Designing a minibinder for L-ectoine synthase

How can a helical protein grip a surface made largely of loops? This site on bacterial L-ectoine synthase mixes nonpolar valines and prolines with exposed backbone and charged side chains, so a binder must cover greasy patches without leaving polar groups stranded. All structures and binding effects described here come from computation, and none from measurement.

The target sequence: MSASEKRYAVADFAEIVPVPCPCGMSRRAFLAESEGRASFHVVEIRKDARKHYHRSHMEIYYVLEGAGTLEADNETIPLSPGKSVLIKEFCRHRAVGNLKIVNVSIPSFDPEDEWFD

The starting design, a minibinder of 71 residues: MSRAERRYREDLRYAKRFARYSIRMYEEPGYSREEIKEFLREYVEMLEEDYENLTQRERLYIEAFKDFINQ

A model of the two together, with the target as the first chain:
């Protein structure tokens, strides 16, 4: 009945059904398979989300397509393809523009860990 | 009942659960009902840009979310 757990997991994002998010839509992988250690997201941003922060995880952005900015604390950082940003806990942040990004959450994404000033 | 009918009922059930879960998930951080409707409209519009390539389940997501948006 119980099979040995594989030491890898595969996600084909072309086959993942997107979910709504305040910024547009997201495709999410590895939430359970990483045992809570990380989740990998591809996010298509078309709305400006509220500036927010997280208390218990970091995020790594990597820009795939588009152009815009990241508001991070009191800074505004230009975003363009190939740009990457590490967003640590408590950093107030908000992406602005029409963008497609990778967002890696460490540990795995928790929707309840989203806070506003 | 046929395989197609069983698949449709399963997809419909899943789509309704997915819609309810998605809405609840955003109420918990404190988004207002109108904010939730606004970004769900955007999500539906993004899916509809490529409607002919959507699966049955994805098309049912559109219907389930529209039911909420139009309340």
């Amino acid at each position: 009945m119980s099979a040995s757990e594989k030491r890898y997991a595969v996600a084909d994002f072309a086959e993942i059904v997107p979910v709504p998010c305040p910024c547009g839509m997201s495709r999410r992988a590895f939430l359970a398979e990483s045992e809570g250690r990380a989740s990998f997201h591809v996010v298509e941003i078309r709305k400006d989300a509220r500036k927010h922060y997280h208390r218990s995880h970091m995020e790594i952005y990597y820009v795939l397509e588009g152009a815009g900015t990241l508001e991070a604390d009191n800074e505004t950082i230009p975003l363009s393809p190939g740009k990457s940003v590490l967003i640590k806990e408590f950093c107030r942040h908000r992406a602005v523009g029409n963008l497609k990004i990778v967002n890696v959450s460490i540990p795995s994404f928790d929707p309840e860990d989203e806070w506003f000033d | 009942m046929s395989r197609a009918e069983r698949r449709y009922r399963e997809d419909l059930r899943y789509a309704k659960r997915f819609a309810r879960y998605s809405i609840r998930m955003y109420e918990e951080p404190g988004y207002s009902r109108e904010e939730i409707k606004e970004f769900l409209r955007e999500y539906v519009e993004m899916l509809e840009e490529d409607y002919e390539n959507l699966t049955q389940r994805e098309r049912l997501y559109i219907e389930a979310f529209k039911d909420f948006i139009n309340q």

Mutations are always in the binder. Each design is built from, and compared with, the best one so far, called the parent.

1. Q: What do Gly30Glu, Glu35Lys, Phe39Met and Tyr43Asn do? A: They are predicted to be harmless, ranking about level with the parent, which is kept. In a different pose, binder position 39 on helix 2 leaves target Cys21, Pro22 and Lys47. Asn43 retains only target Pro20 from the tyrosine's broad footprint, while binder Glu30 and Lys35 make no lasting contact. The contacts do not explain why these losses are tolerated.

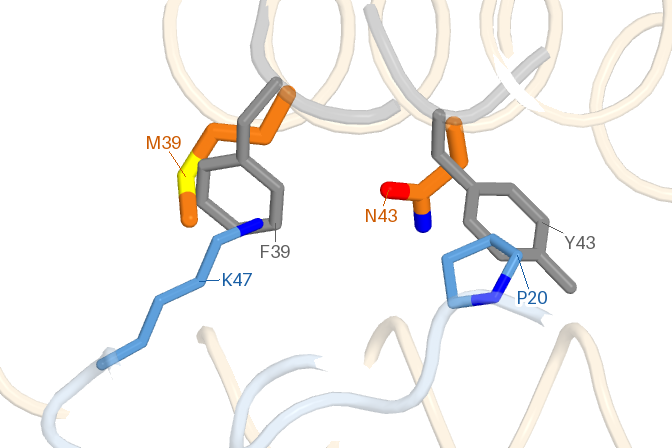
Tyr43Asn and Phe39Met near target Pro20 and Lys47, with the old binder laid onto the new pose, old side chains gray, new ones orange and target residues blue. Here and below, any dashes link polar atoms that lie close in one sampled model; the text goes by what most predictions agree on, which may be fewer bonds.

2. Q: How does a design with Phe18Met, Ser22Val and Tyr43Phe fare? A: It ranks lower. On helix 1, Met18 gives up target Val19 and Pro20, although binder Val22 now covers both. Phe43 keeps the tyrosine's nonpolar contacts but, lacking a hydroxyl, loses the hydrogen bond to the backbone of target Pro18. Either loss could contribute.

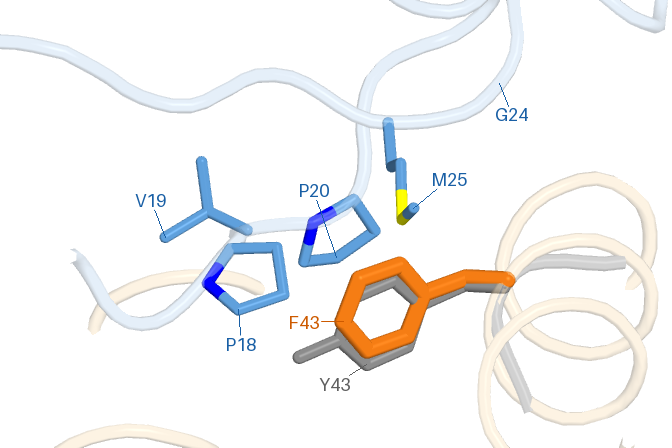
Tyr43Phe beside target Pro18, Val19, Pro20 and Met25.

3. Q: What if Phe18Met comes with Glu34Arg and Asp67Glu? A: The design ranks far worse, and its position on the target is uncertain. Of the replaced residues, only Phe18 has steady contacts, with target Val19 and Pro20. Losing that ring is a plausible cause, though the charge reversal on helix 2 may also matter.

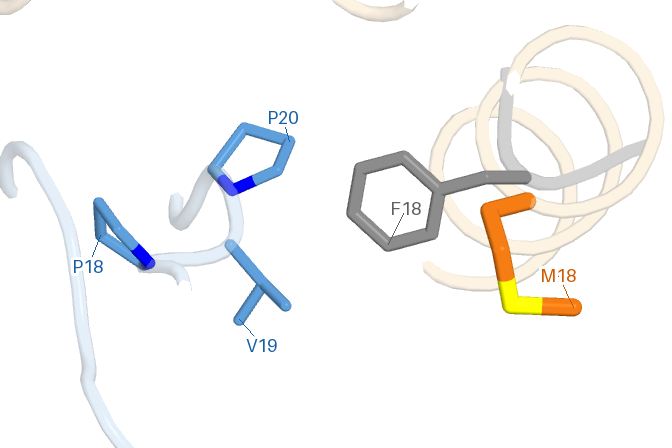
Phe18Met overlaid on the parent's pose, near target Pro18, Val19 and Pro20.

4. Q: What comes of Pro29Val, Leu47Val and Tyr61Val? A: The design underperforms in silico and has no reliable placement. In the parent, Tyr61 on helix 3 rests against target Val17, Leu47 grazes target Pro18, and Pro29 is peripheral. Valine is nonpolar too, but may be too short at binder positions 47 and 61.

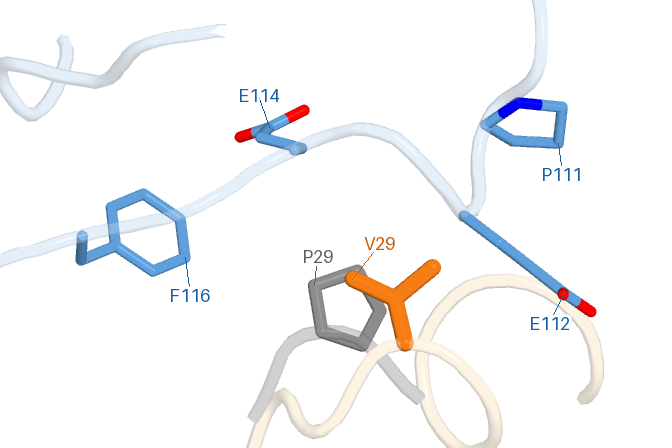
Pro29Val near target Pro111, Glu114 and Phe116.

5. Q: How do Tyr26Phe, Tyr31Phe, Phe39Tyr and Leu40Val affect the design? A: They are predicted to be very harmful, leaving the pose unresolved. The parent's Tyr26 hydrogen-bonds to the backbone of target Pro20, and its Tyr31 to target Glu114. Phenylalanine has no hydroxyl for either role. The other mutations alter side chains lying against target Pro20 to Pro22, so the blame cannot be assigned.

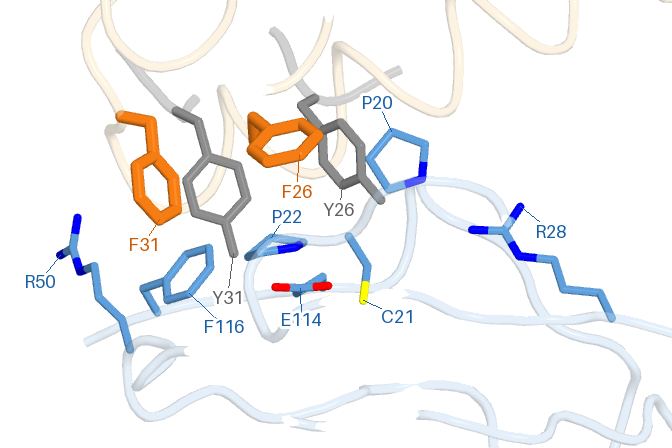
Tyr26Phe and Tyr31Phe with target Pro20, Pro22, Arg50 and Glu114.

6. Q: What about Tyr31Glu, Glu35Asp, Glu58Gln and Phe65Ser? A: This design is far inferior by the score, with no dependable pose. The binder's loop residue Tyr31 lies against target Pro22, Arg50 and Phe116, and a glutamate there could be repelled by target Glu114. Phe65Ser also removes a ring from target Pro20.

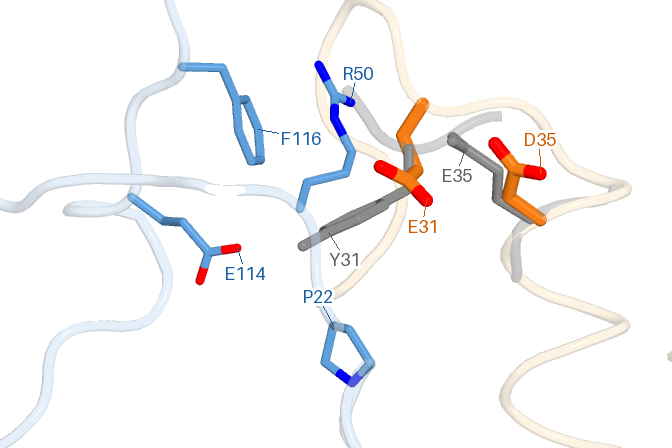
Tyr31Glu and Glu35Asp overlaid on the parent's pose, near target Pro22, Arg50, Glu114 and Phe116.

7. Q: Where do Glu42Val, Met46Ser and Tyr61Glu leave the design? A: It ranks much lower and cannot be placed reliably. The parent's Met46 on helix 2 spans target Gly24, Met25, Glu44 and Arg46, which serine is probably too small to do. The side chains that meet target Arg46 from position 42 and target Val17 from position 61 also change character.

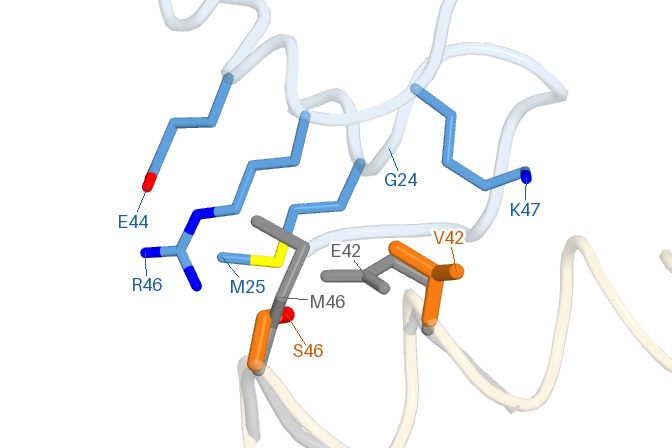
Met46Ser and Glu42Val overlaid on the parent's pose, near target Gly24, Met25 and Arg46.

8. Q: What is the effect of Pro29Arg, Glu34Arg and Phe39Leu? A: The design underperforms badly in silico. Leucine replaces a ring that meets target Cys21, Pro22 and Lys47, while the arginines add positive charge at positions with little or no contact. With the new pose uncertain, the contacts single out no cause.

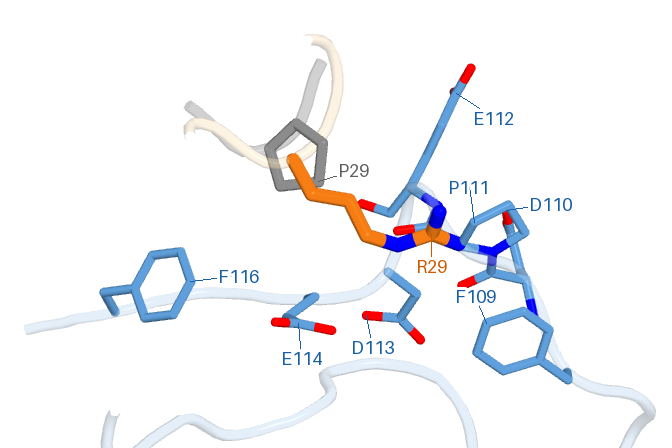
Pro29Arg overlaid on the parent's pose, near target Pro111, Glu112, Glu114 and Phe116.

9. Q: How do Ser22Thr, Tyr26His, Glu38Ile and Met46Leu fare? A: They are predicted to be strongly harmful, and no clear pose emerges. Isoleucine cannot keep the salt bridge between binder Glu38 and target Lys47. The shorter histidine may miss the backbone of target Pro20, and branching at binder positions 22 and 46 may disturb the fit.

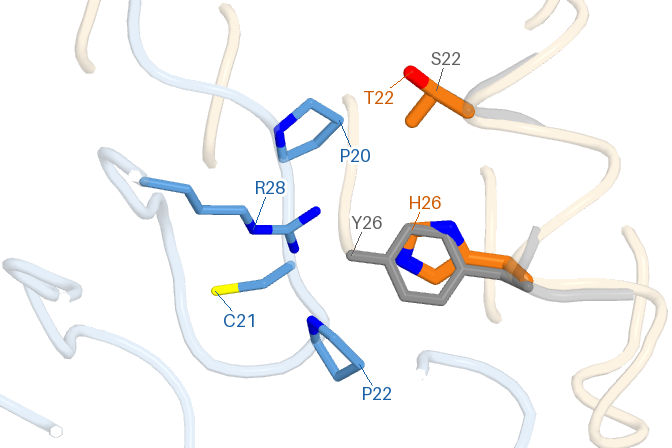
Tyr26His and Ser22Thr overlaid on the parent's pose, near target Pro20, Cys21 and Pro22.

10. Q: What happens with Met25Tyr, Glu28Arg and Pro29Gln, all on helix 1? A: The design ranks far worse and lacks a trustworthy pose. Glu28Arg removes a like-charge pairing with target Glu112, but any benefit is outweighed. Tyrosine may fit poorly where binder Met25 meets target Pro111, though that mutation is not tested alone.

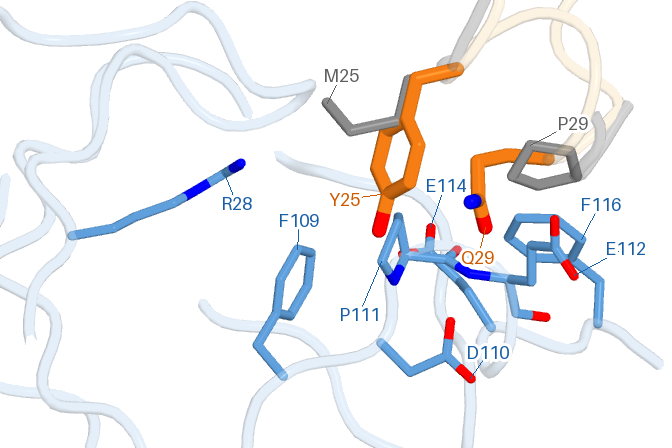
Met25Tyr and Pro29Gln overlaid on the parent's pose, near target Pro111, Glu112 and Phe116.

11. Q: And Met25Trp, Tyr61Trp and Phe65Gly? A: The design is greatly inferior by the score, its placement unclear. Bulky tryptophans replace the side chains touching target Pro111 and Val17. Glycine removes the ring against target Pro20 and may also loosen helix 3, since it favors helices poorly.

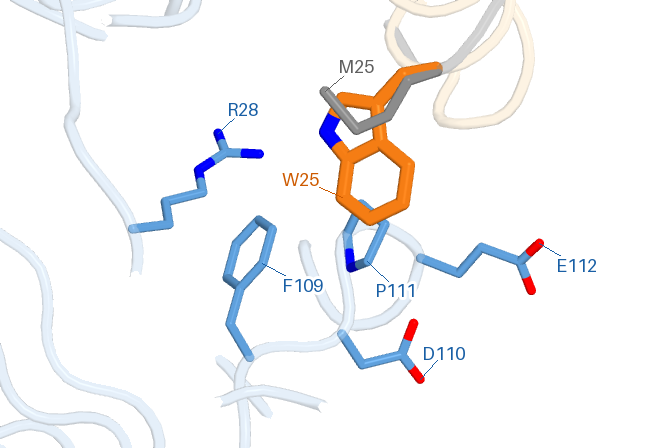
Met25Trp overlaid on the parent's pose, near target Arg28, Phe109 and Pro111.

12. Q: What do Met25Leu, Tyr31Trp, Glu35Thr and Glu49Gln bring? A: The design ranks far lower, without a settled pose. Neutral glutamine cannot keep the salt bridge from binder Glu49 to target Arg46. Tryptophan may also fail to reproduce the hydrogen bond from binder Tyr31 to target Glu114.

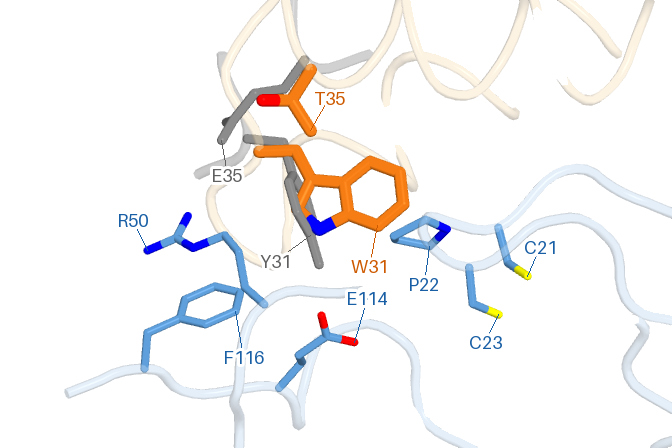
Tyr31Trp and Glu35Thr overlaid on the parent's pose, near target Pro22, Arg50, Glu114 and Phe116.

13. Q: How does a design with Phe18Met, Ser22Val, Phe39Met and Tyr43Phe fare? A: It ranks far better and becomes the parent, carrying all four mutations forward. The pose shifts. Binder position 18 moves from target Val19 and Pro20 to target Val17, while Val22 adds target Val19 to the serine's contact with target Pro20. Phe43 loses the backbone hydrogen bond but lies against target Val19, Pro20 and Met25, and binder Met39 releases target Cys21, Pro22 and Lys47. Elsewhere, binder Arg7 gains a salt bridge to target Glu15, and binder Tyr14 a hydrogen bond to the backbone of target Val17. In exchange, binder Met25 leaves target Pro111, binder Tyr26 loses its backbone hydrogen bond, and binder Asp11 nears the like charge of target Glu15. Only Phe39Met separates this from design 2, so it is decisive in this background. Removing the ring may free the binder to settle differently, yet design 1 also has Met39 and gains nothing, so the benefit seems to depend on the accompanying mutations.

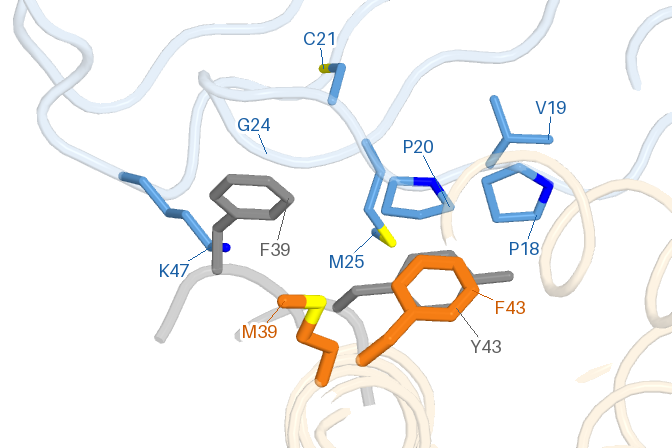
Tyr43Phe and Phe39Met with target Val19, Pro20, Cys21, Met25 and Lys47.

14. Q: What follows from Met46Leu, Arg57Gln and Glu58Phe? A: They are predicted to be very harmful, and the pose becomes uncertain. On the parent's helix 3, Arg57 engages both the charge and the backbone of target Glu15, and Glu58 pairs with target Arg27. Neither replacement can form a salt bridge. Leucine may also follow target Gly24, Met25 and Arg46 less well than flexible methionine.

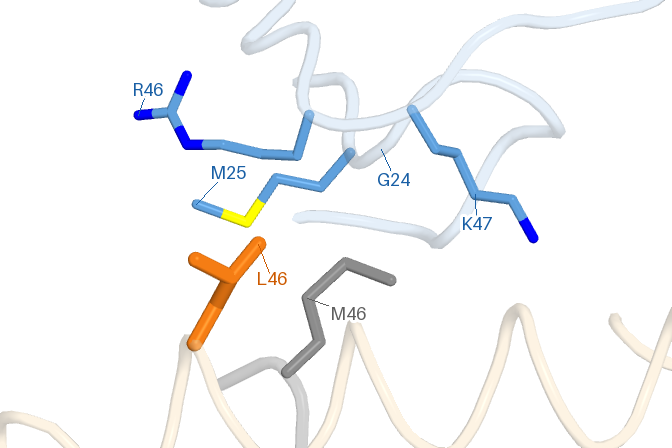
Met46Leu beside target Gly24, Met25, Arg46 and Lys47.

15. Q: What about Arg7Asn, Val22Phe, Met46Phe and Glu58Ile? A: The design ranks much worse, with no reliable placement. It removes the charged partners of target Glu15 and Arg27. It also puts large rings where valine meets target Val19 and Pro20 and where methionine meets target Gly24 and Met25, possibly crowding both spots.

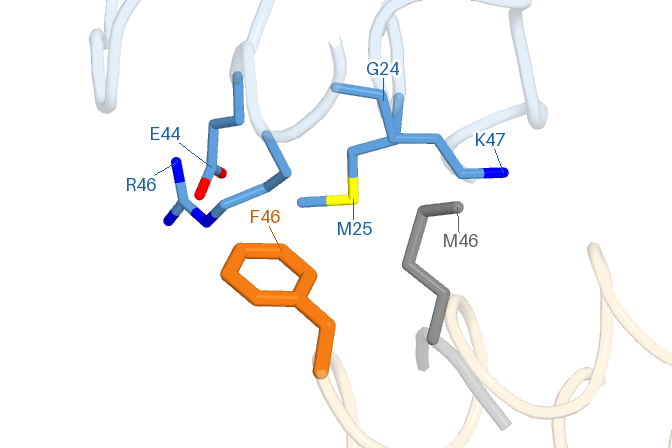
Met46Phe beside target Gly24, Met25, Glu44 and Arg46.

16. Q: What is the effect of Pro29Arg, Ser32Asn and Ile62Val? A: The design outperforms the parent in silico and replaces it, so all three are kept. None of the old residues has steady contact, and of the new ones only Arg29 brushes the target, at its Pro111. Binder Met46 additionally reaches target Lys47. These contacts explain little. Replacing proline might steady the end of helix 1, but Pro29Arg also appears in the much poorer design 8 and cannot be credited alone.

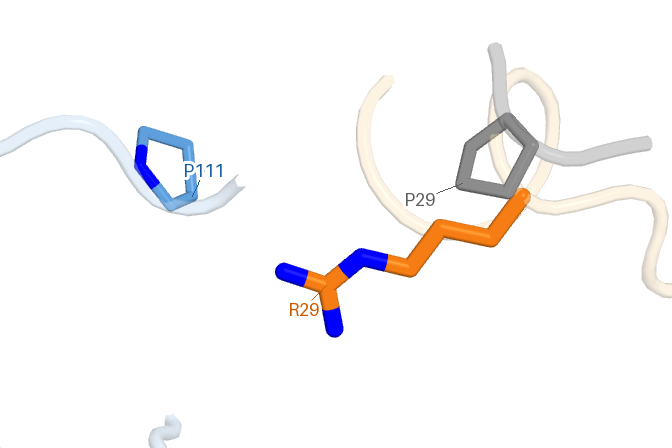
Pro29Arg near target Pro111.

17. Q: How do Met18Phe, Tyr26Asn and Glu42His affect the design? A: It is far inferior by the score, and its pose is unresolved. The parent's Met18 touches target Val17, its Tyr26 covers target Pro20, and its Glu42 only skims target Lys47. The original phenylalanine may not suit the shifted pose, and asparagine offers a proline little nonpolar surface.

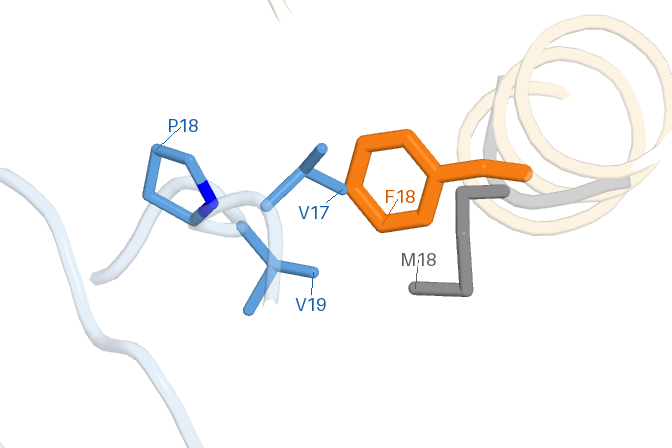
Met18Phe overlaid on the parent's pose, near target Val17, Pro18 and Val19.

18. Q: What do Arg7Asp, Glu42Pro, Phe43Tyr and Arg57Val do? A: The design ranks far lower and cannot be placed with confidence. Target Glu15 loses its arginine partners, with an acid that could repel it now at binder position 7, and proline may distort helix 2. Amid these changes, the effect of restoring a hydroxyl to the ring over target Pro18 to Pro20 cannot be judged.

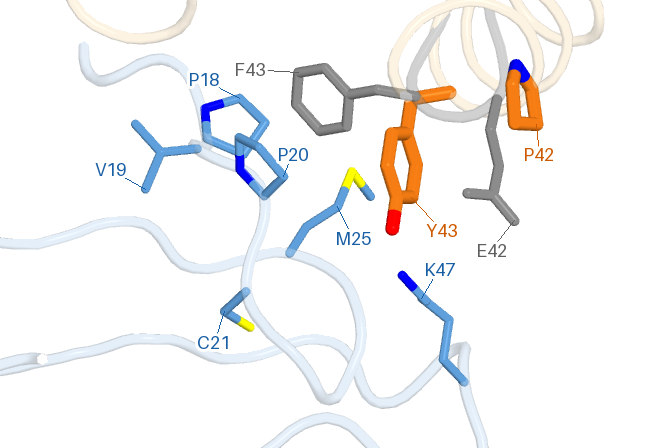
Phe43Tyr and Glu42Pro overlaid on the parent's pose, near target Pro18, Pro20, Met25 and Lys47.

The best overall is design 16, which carries Phe18Met, Ser22Val, Pro29Arg, Ser32Asn, Phe39Met, Tyr43Phe and Ile62Val. It ranks far higher than the start, and its interface is predicted with confidence.

Its sequence: MSRAERRYREDLRYAKRMARYVIRMYEERGYNREEIKEMLREFVEMLEEDYENLTQRERLYVEAFKDFINQ

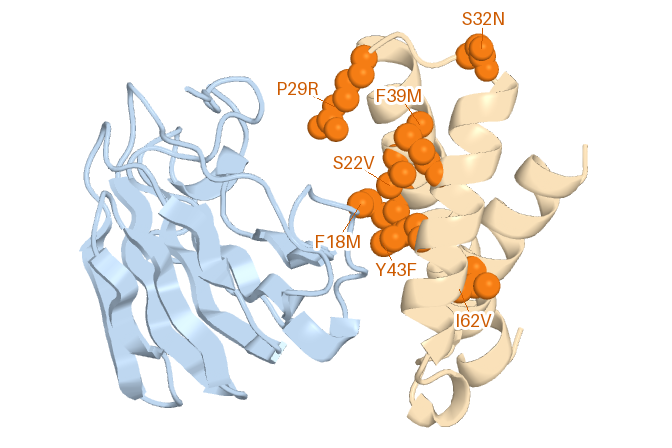
The whole final complex, with the target pale blue, the binder pale orange and side chains that differ from the start as orange spheres.

The predictions favor a binder that covers the target's loop from Val17 to Pro20 with nonpolar and aromatic side chains. Helix 1 supplies Tyr14, Met18, Tyr21, a compact Val22 and Tyr26. Helix 2 supplies Phe43 and Leu47, which also reach target Met25, and helix 3 adds Tyr61. Binder Tyr14 and Tyr61 also hydrogen-bond to the backbone of target Val17 and Pro18, respectively. A flexible methionine is favored at binder position 46, across target Gly24, Met25, Arg46 and Lys47. At binder position 39, methionine is preferred to phenylalanine when Met18, Val22 and Phe43 are present, despite making no steady contact.

Around this core, the predictions favor complementary charges: binder Arg7 and Arg57 for target Glu15, binder Glu58 for target Arg27, and binder Glu49 for target Arg46. They disfavor designs that remove these charges, swap interface rings for small or polar residues, put bulky rings at binder positions 22 and 46, or introduce glycine or proline within a helix. Because the mutations come in groups, these cautions are firmer for the combinations than for any single change.